Q: The target is a beta-lactamase family protein from Curtobacterium, possibly just one domain: MTLQESHQNVLDIFAAITSVVGEDGWAEGTESEWNGCSSQGGAGAQFMLTAIRNQPLSGTPDDVTKRVAAALKSRLGMEGIRVQHDETLSPPRTVIGYPNGYNGGTAADGFGLQFQTDPGFVGVIIYGHCVPGNPPKLGTPLNPRPSESSKPSGS

The starting design is a 94-residue minibinder: MSEKEKKIEEKRKKLLKILEKEKEVLKKLLENTTDPEDKNELRILYGQIVFYILVITNMDLSETGEKWLKSISREVRESLLQLRKIKKKIKKRK

Here is the predicted structure of the unmutated complex.
């Protein structure tokens, strides 16, 4: 997996989520960054996307979250996604933690998804696969046409 | 701005200061930690802190915002306790 493919995989996960939750309402609550990691005994790079949406859901948190899990499976082949409802949280939330459960962390290569909902809120944290290379600065193009200079600076 | 709104804004600013400091600490720990399980725990916490910053920055001063501010305040305290636990574990591991 290349740095470009790992980055695109994070964007594809986010797109699957927004296709279910809603395409609007994310622009002011989205942050992304490149982080250093270890891959195959050397320097690695990992893209992380964090996003929120402060708008009413078009359905219950359980129904929306199950539809998100289904979209992730059908579009991206993400298997074994567990939807958990946790009444002990304040506010109570319906969540996905992939691959290891909501509090179980990421895969060994750093890949993971945390998704949480209540009736007026969605929060997402997407950790890309750690791949060989050095972390680029935000705004550094990986696909020359669509991302050449439009990405926000990380500073 | 009402007195109530001023208090909410003061609490928001205080939480942002705490979160930005915690974020900086986590960045440095992630750079200096090599154990895969320790990095995984730090990575989760780092993502949560970035998430809390986004929520606090983007919440409004409505009744809903007050409820989220109270919830996030408790979650931030818990994240600081978790960070302390991870730091102790890293120190003892070596």

Where do they meet?

A: The binder's second helix lies across target strands bearing M48, T50, I52, F121, I125 and Y127, with E33 and N35 alongside. Its third helix approaches the target's S90 and R93. Every structure and binding outcome here is predicted from a modelled interface, not measured. Each mutant is made from, and compared with, the incumbent, the best design so far.

Q: What does F51V, in the binder's second helix, do?

A: Predicted affinity falls sharply. The phenylalanine rests against the target's T50, I52, Q116, F121, G123 and I125, whereas the valine mutant has no reliable placement. Valine is probably too short to cover this largely nonpolar patch.

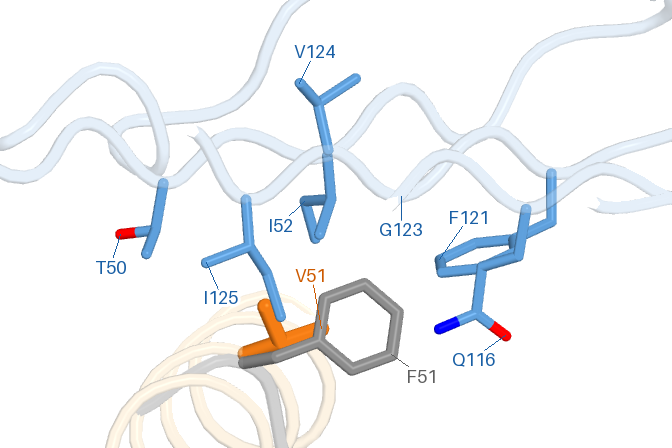
F51V near target I52, F121 and I125, with the old side chain gray, the new one orange and target residues blue, as in all close-ups. Each close-up shows one of several predicted models, with close polar atoms joined by dashes; the discussion ignores those that don't recur across predictions.

Q: And V50S, one position earlier?

A: The modelled interaction gets stronger, making this the incumbent. Valine presses on the target's M48 and T50, while serine only grazes them and E33. Binder R43 gains packing on target Q46, though F51 and L54 shed some of theirs. A smaller side chain may let the helix settle better.

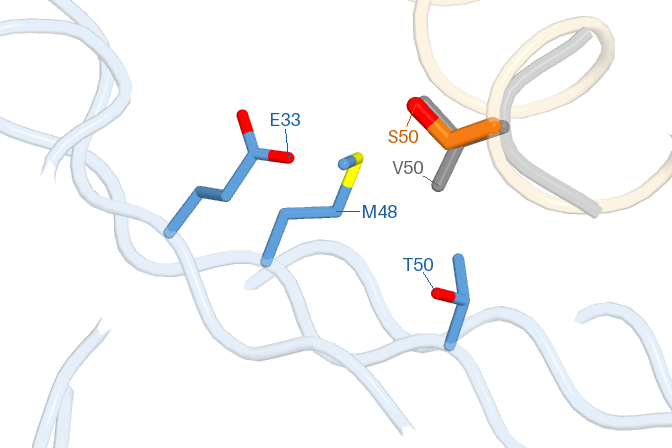
V50S beside target E33, M48 and T50.

Q: What about N58H, further along that helix?

A: Predicted affinity holds about level, so the incumbent stays. Asparagine leans on the target's I52, and histidine merely brushes its I52 and N54.

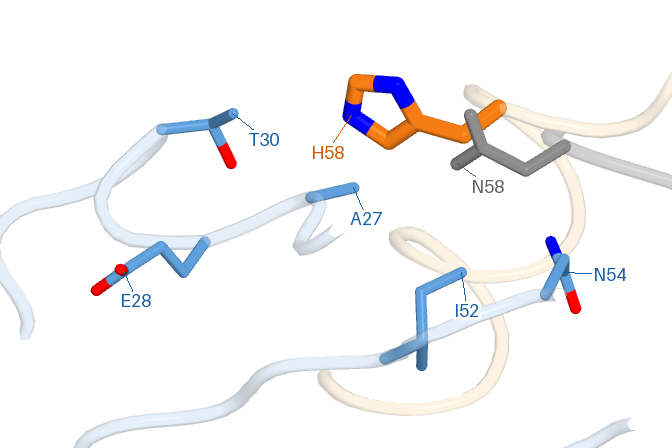
N58H near target A27, I52 and N54.

Q: How does G47V, in mid-helix, fare?

A: It scores far below the incumbent. Glycine hardly meets the target. Valine contacts its M48, I125 and Y127, but binder K39 and R43 lose packing, and I44 loses its backbone hydrogen bond to target Y127. The added bulk probably props the helix away from the strands.

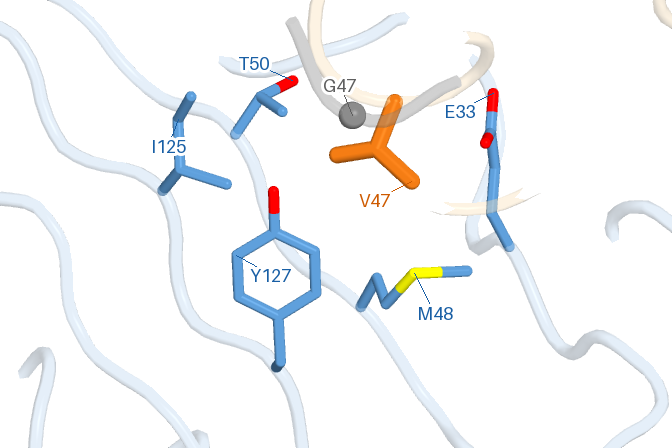
G47V facing target M48, I125 and Y127.

Q: What happens with R43H+L54K+S71H?

A: The predicted effect is strongly negative. In the incumbent, R43 hydrogen-bonds to target Q46, L54 sits against target G29, T50, A51 and I52, and third-helix S71 bonds to the backbone of target S90. The mutant finds no dependable pose. Burying lysine's charge could be costly, but the three effects cannot be separated.

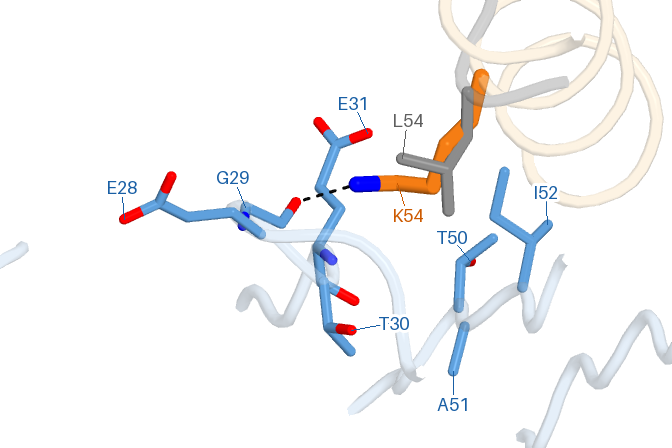
L54K near target G29, T50 and I52.

Q: And K23E+N58D+E75Q?

A: This is expected to be a much weaker binder. First-helix K23 and third-helix E75 normally form salt bridges with the target's E33 and R93, and N58 touches its I52. No convincing complex emerges. Removing both charge pairs and putting an acid near E33 may hurt, though no mutation is isolated.

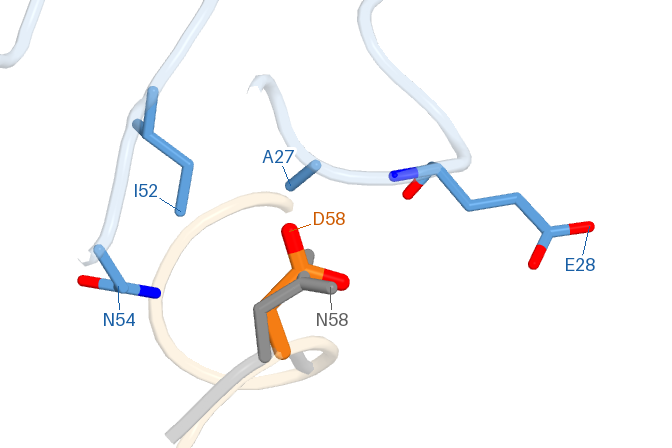
N58D, laid onto the earlier design's pose, near target E28, I52 and N54.

Q: What does R43N do?

A: Predicted affinity rises greatly, and the mutant becomes the incumbent. Arginine contacts the target's Q46 and Y127, while asparagine hydrogen-bonds to its N35 and G36 backbone. Binder P36 also meets target S38, and binder S71 bonds to target R93. A short amide seems well matched to this strand's polar groups.

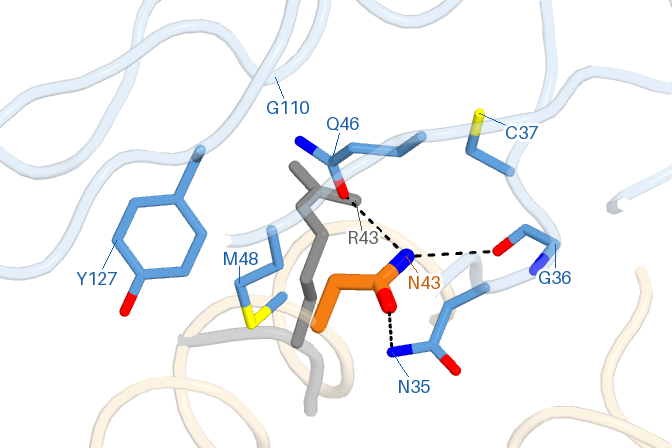
R43N among target N35, G36, Q46 and Y127.

Q: How about L54Y?

A: The modelled interaction gets much weaker. Leucine nestles against the target's A27 to G29 and T50 to I52. Tyrosine keeps the latter stretch and bonds to the G29 backbone, but binder Y46 leaves target M48, and binder N40 shifts from target T106 to A107. The larger ring may displace the helix.

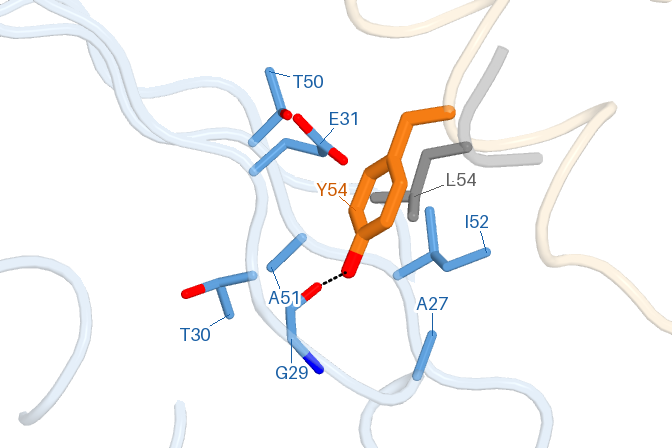
L54Y against target G29, E31, T50 and I52.

Q: What comes of K27R+N43H+F51D?

A: Predicted affinity drops steeply, with no trustworthy pose. First-helix K27 has no lasting contact to lose, but N43 bonds to target N35 and G36, and F51 covers the nonpolar patch. Aspartate there is a plausible cause, given the valine result, although histidine may contribute.

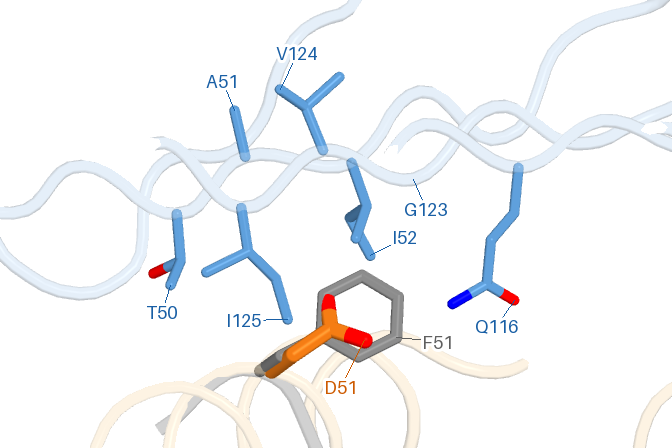
F51D, laid onto the earlier design's pose, near target I52, Q116 and I125.

Q: And K67Y, in the third helix?

A: It scores about level with the incumbent, which stays. Lysine only skims the target's S90, and tyrosine makes no persistent contact, so little is at stake.

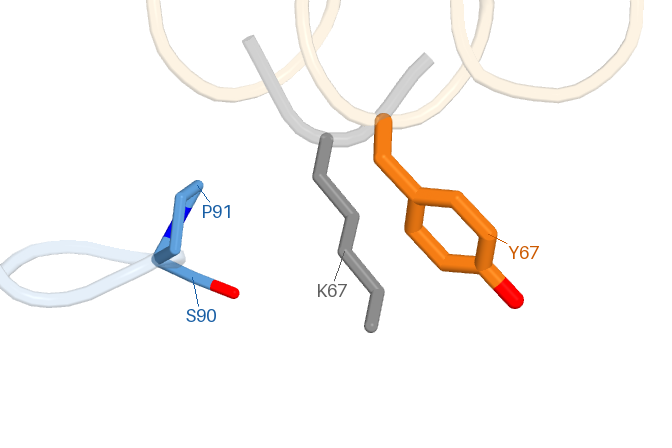
K67Y near target S90 and P91.

Q: What about P36A, early in the second helix?

A: The predicted effect is neutral, and it is not kept. Proline rests on the target's S38 and alanine scarcely reaches it, suggesting that this contact matters little.

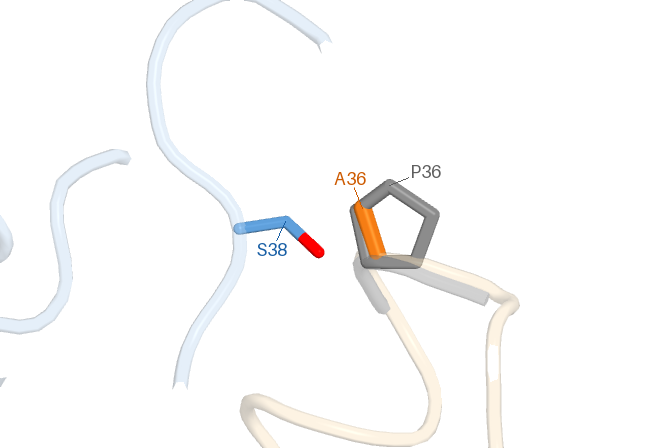
P36A beside target S38.

Q: How does P36A+Y46S+E78K do?

A: The modelled interaction is essentially unchanged, leaving the incumbent in place. Alanine again loosens the contact with target S38, and third-helix position 78 engages nothing steadily in either form. S46 gives up tyrosine's packing on target N35 and M48 but still hydrogen-bonds to target E33, so the hydroxyl may matter more than the ring.

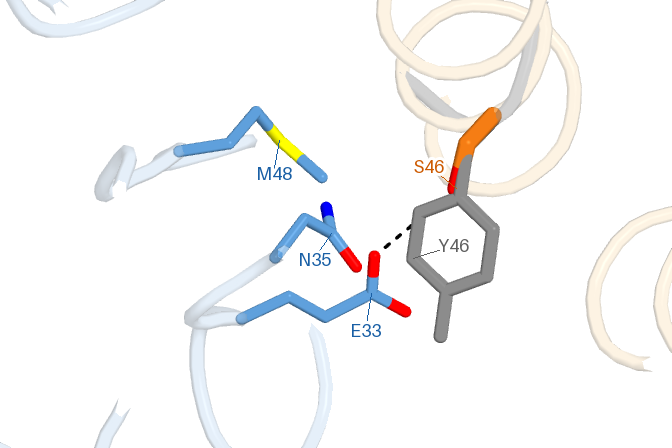
Y46S near target E33, N35 and M48.

Q: And N40Q+F51S+L54V?

A: It is expected to bind far more weakly. The incumbent's N40 bonds to target T106, and its F51 and L54 flank target I52. The mutant cannot be placed with confidence. Shrinking both hydrophobic side chains probably strips the interface's core, though glutamine's share is unknown.

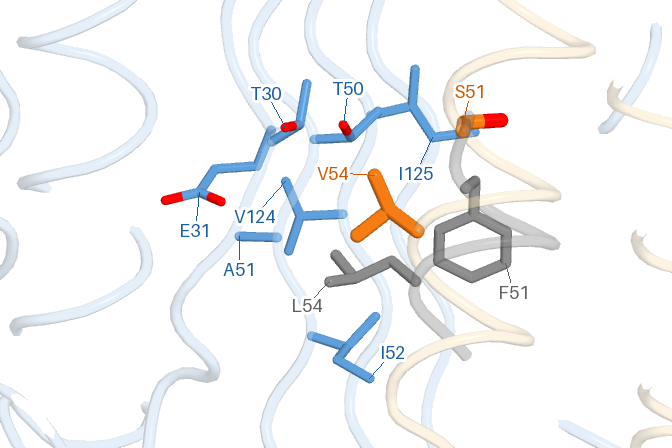
F51S and L54V near target T50, I52 and I125.

Q: What does K39H do, in the second helix?

A: Predicted affinity falls a long way. Both side chains lie against the target's C37, but binder N43 loses its bond to the target's G36 backbone. The ring may disturb that neighboring bond, although the contacts hardly explain so large a drop.

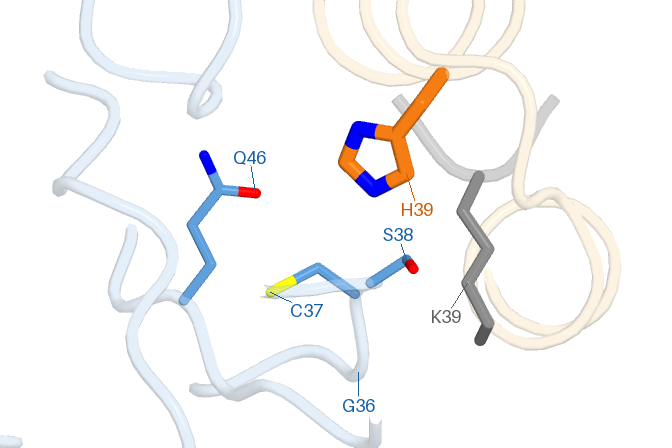
K39H beside target G36, C37 and S38.

Q: What about N40K+W68R+E75Q?

A: This scores above the incumbent and replaces it. Position 40 trades a bond to target T106 for one to the A107 backbone, plus packing on A108. In the third helix, W68 lies on target R93 and F121 and hydrogen-bonds to D118, whereas R68 forms a salt bridge with D118, despite the like charge of R93 nearby. Q75 gives up the salt bridge to R93, and S71 its hydrogen bond. Binder K27 gains a salt bridge with target E33, and I44 meets target G104. The new charge pairs may help, but the credit belongs to the set.

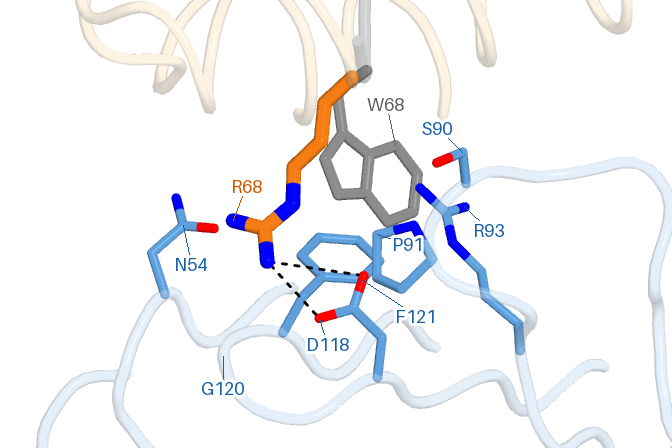
W68R near target R93, D118 and F121.

Q: How does Q48L+I56A+N58H fare?

A: Predicted affinity barely moves, so it is set aside. Either side chain at 48 only brushes target I125 and Y127, and 56 has no steady partner. H58 keeps asparagine's contacts with target I52 and N54 and adds A27, while binder R68 reaches target F121, with no evident net benefit.

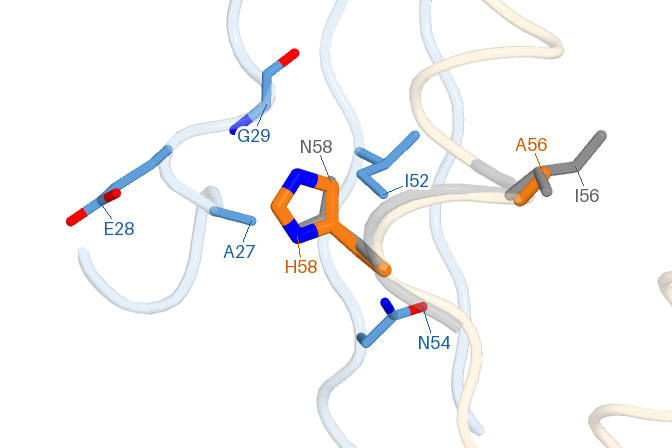
N58H and I56A, with target A27, I52 and N54.

Q: And L30I+N58H+S71T?

A: The predicted effect is negligible, and the incumbent stands. First-helix I30 touches target N35 less than leucine does, and binder K23 loses a salt bridge with target E31. H58 adds contacts with target A27 and E28. T71 packs against target L89 and bonds to the S90 backbone, where serine only grazes both. Gains and losses may cancel.

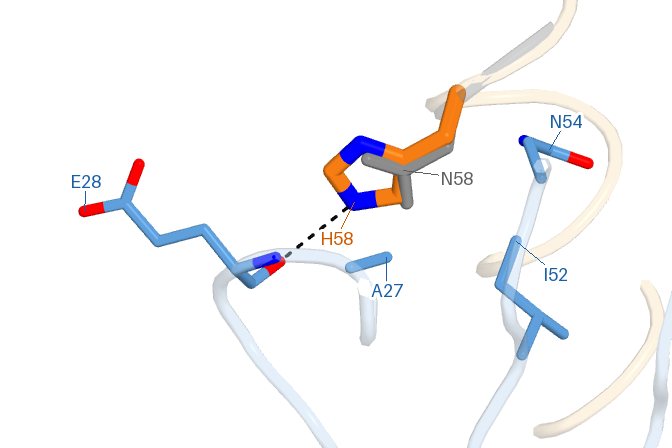
N58H near target A27, E28 and I52.

Q: What happens with K39L+I44T+N58H?

A: It scores on a par with the incumbent and is not carried forward. L39 retains the contact with target C37 and adds S38. T44 loses isoleucine's packing on target G104 and T106 but keeps the backbone bond to Y127. H58 again reaches target A27, and binder K40 picks up target T106. In this combination, at least, position 39 needs no positive charge.

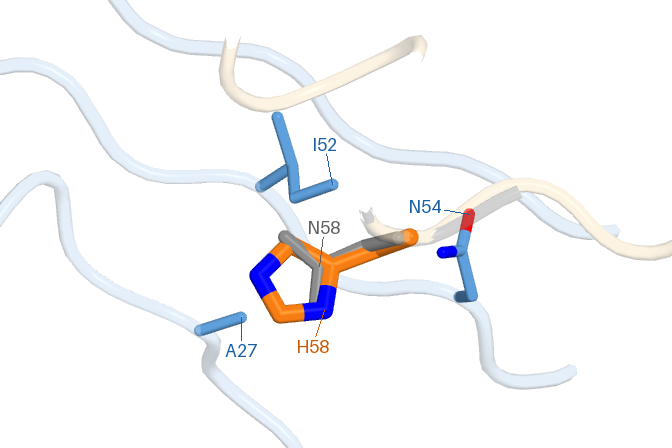
N58H beside target A27, I52 and N54.

Q: Which design is best overall?

A: The one carrying N40K+R43N+V50S+W68R+E75Q, expected to be a much stronger binder than the start, with a confidently predicted interface: MSEKEKKIEEKRKKLLKILEKEKEVLKKLLENTTDPEDKKELNILYGQISFYILVITNMDLSETGEKRLKSISRQVRESLLQLRKIKKKIKKRK

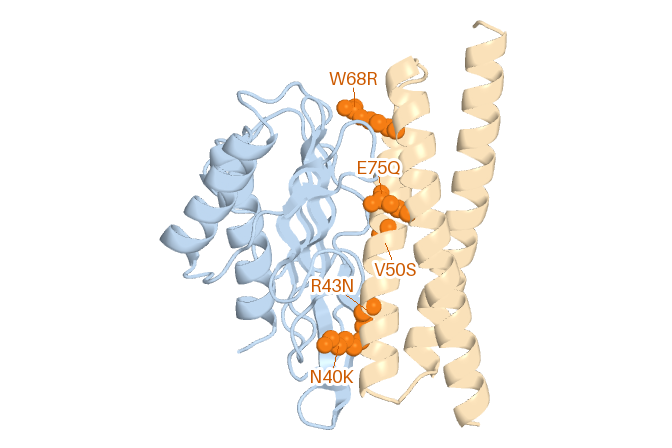
The final complex, with the target pale blue, the binder pale orange and side chains that differ from the start as orange spheres.

Q: What does this target want from a binder?

A: The predictions favor a close-lying helix with a hydrophobic core: phenylalanine at 51 over the target's I52, F121 and I125, and leucine at 54 against its T50 and I52. Small residues suit the positions facing target M48, with glycine at 47 and serine at 50.

Around that core, they favor asparagine at 43 for the target's N35 and G36, and perhaps a hydroxyl at 46 for its E33. Binder K23 and K27 pair with the target's acidic E31 and E33 patch. K40, reaching target A107, and R68, pairing with target D118, are supported only together with Q75.

The modelled interface tolerates P36A, N58H and K67Y without gaining from them. Avoid shrinking 51, adding bulk at 47, tyrosine at 54 and histidine at 39. Extra contacts at one residue can cost its neighbors theirs, so judge each mutation by the whole interface.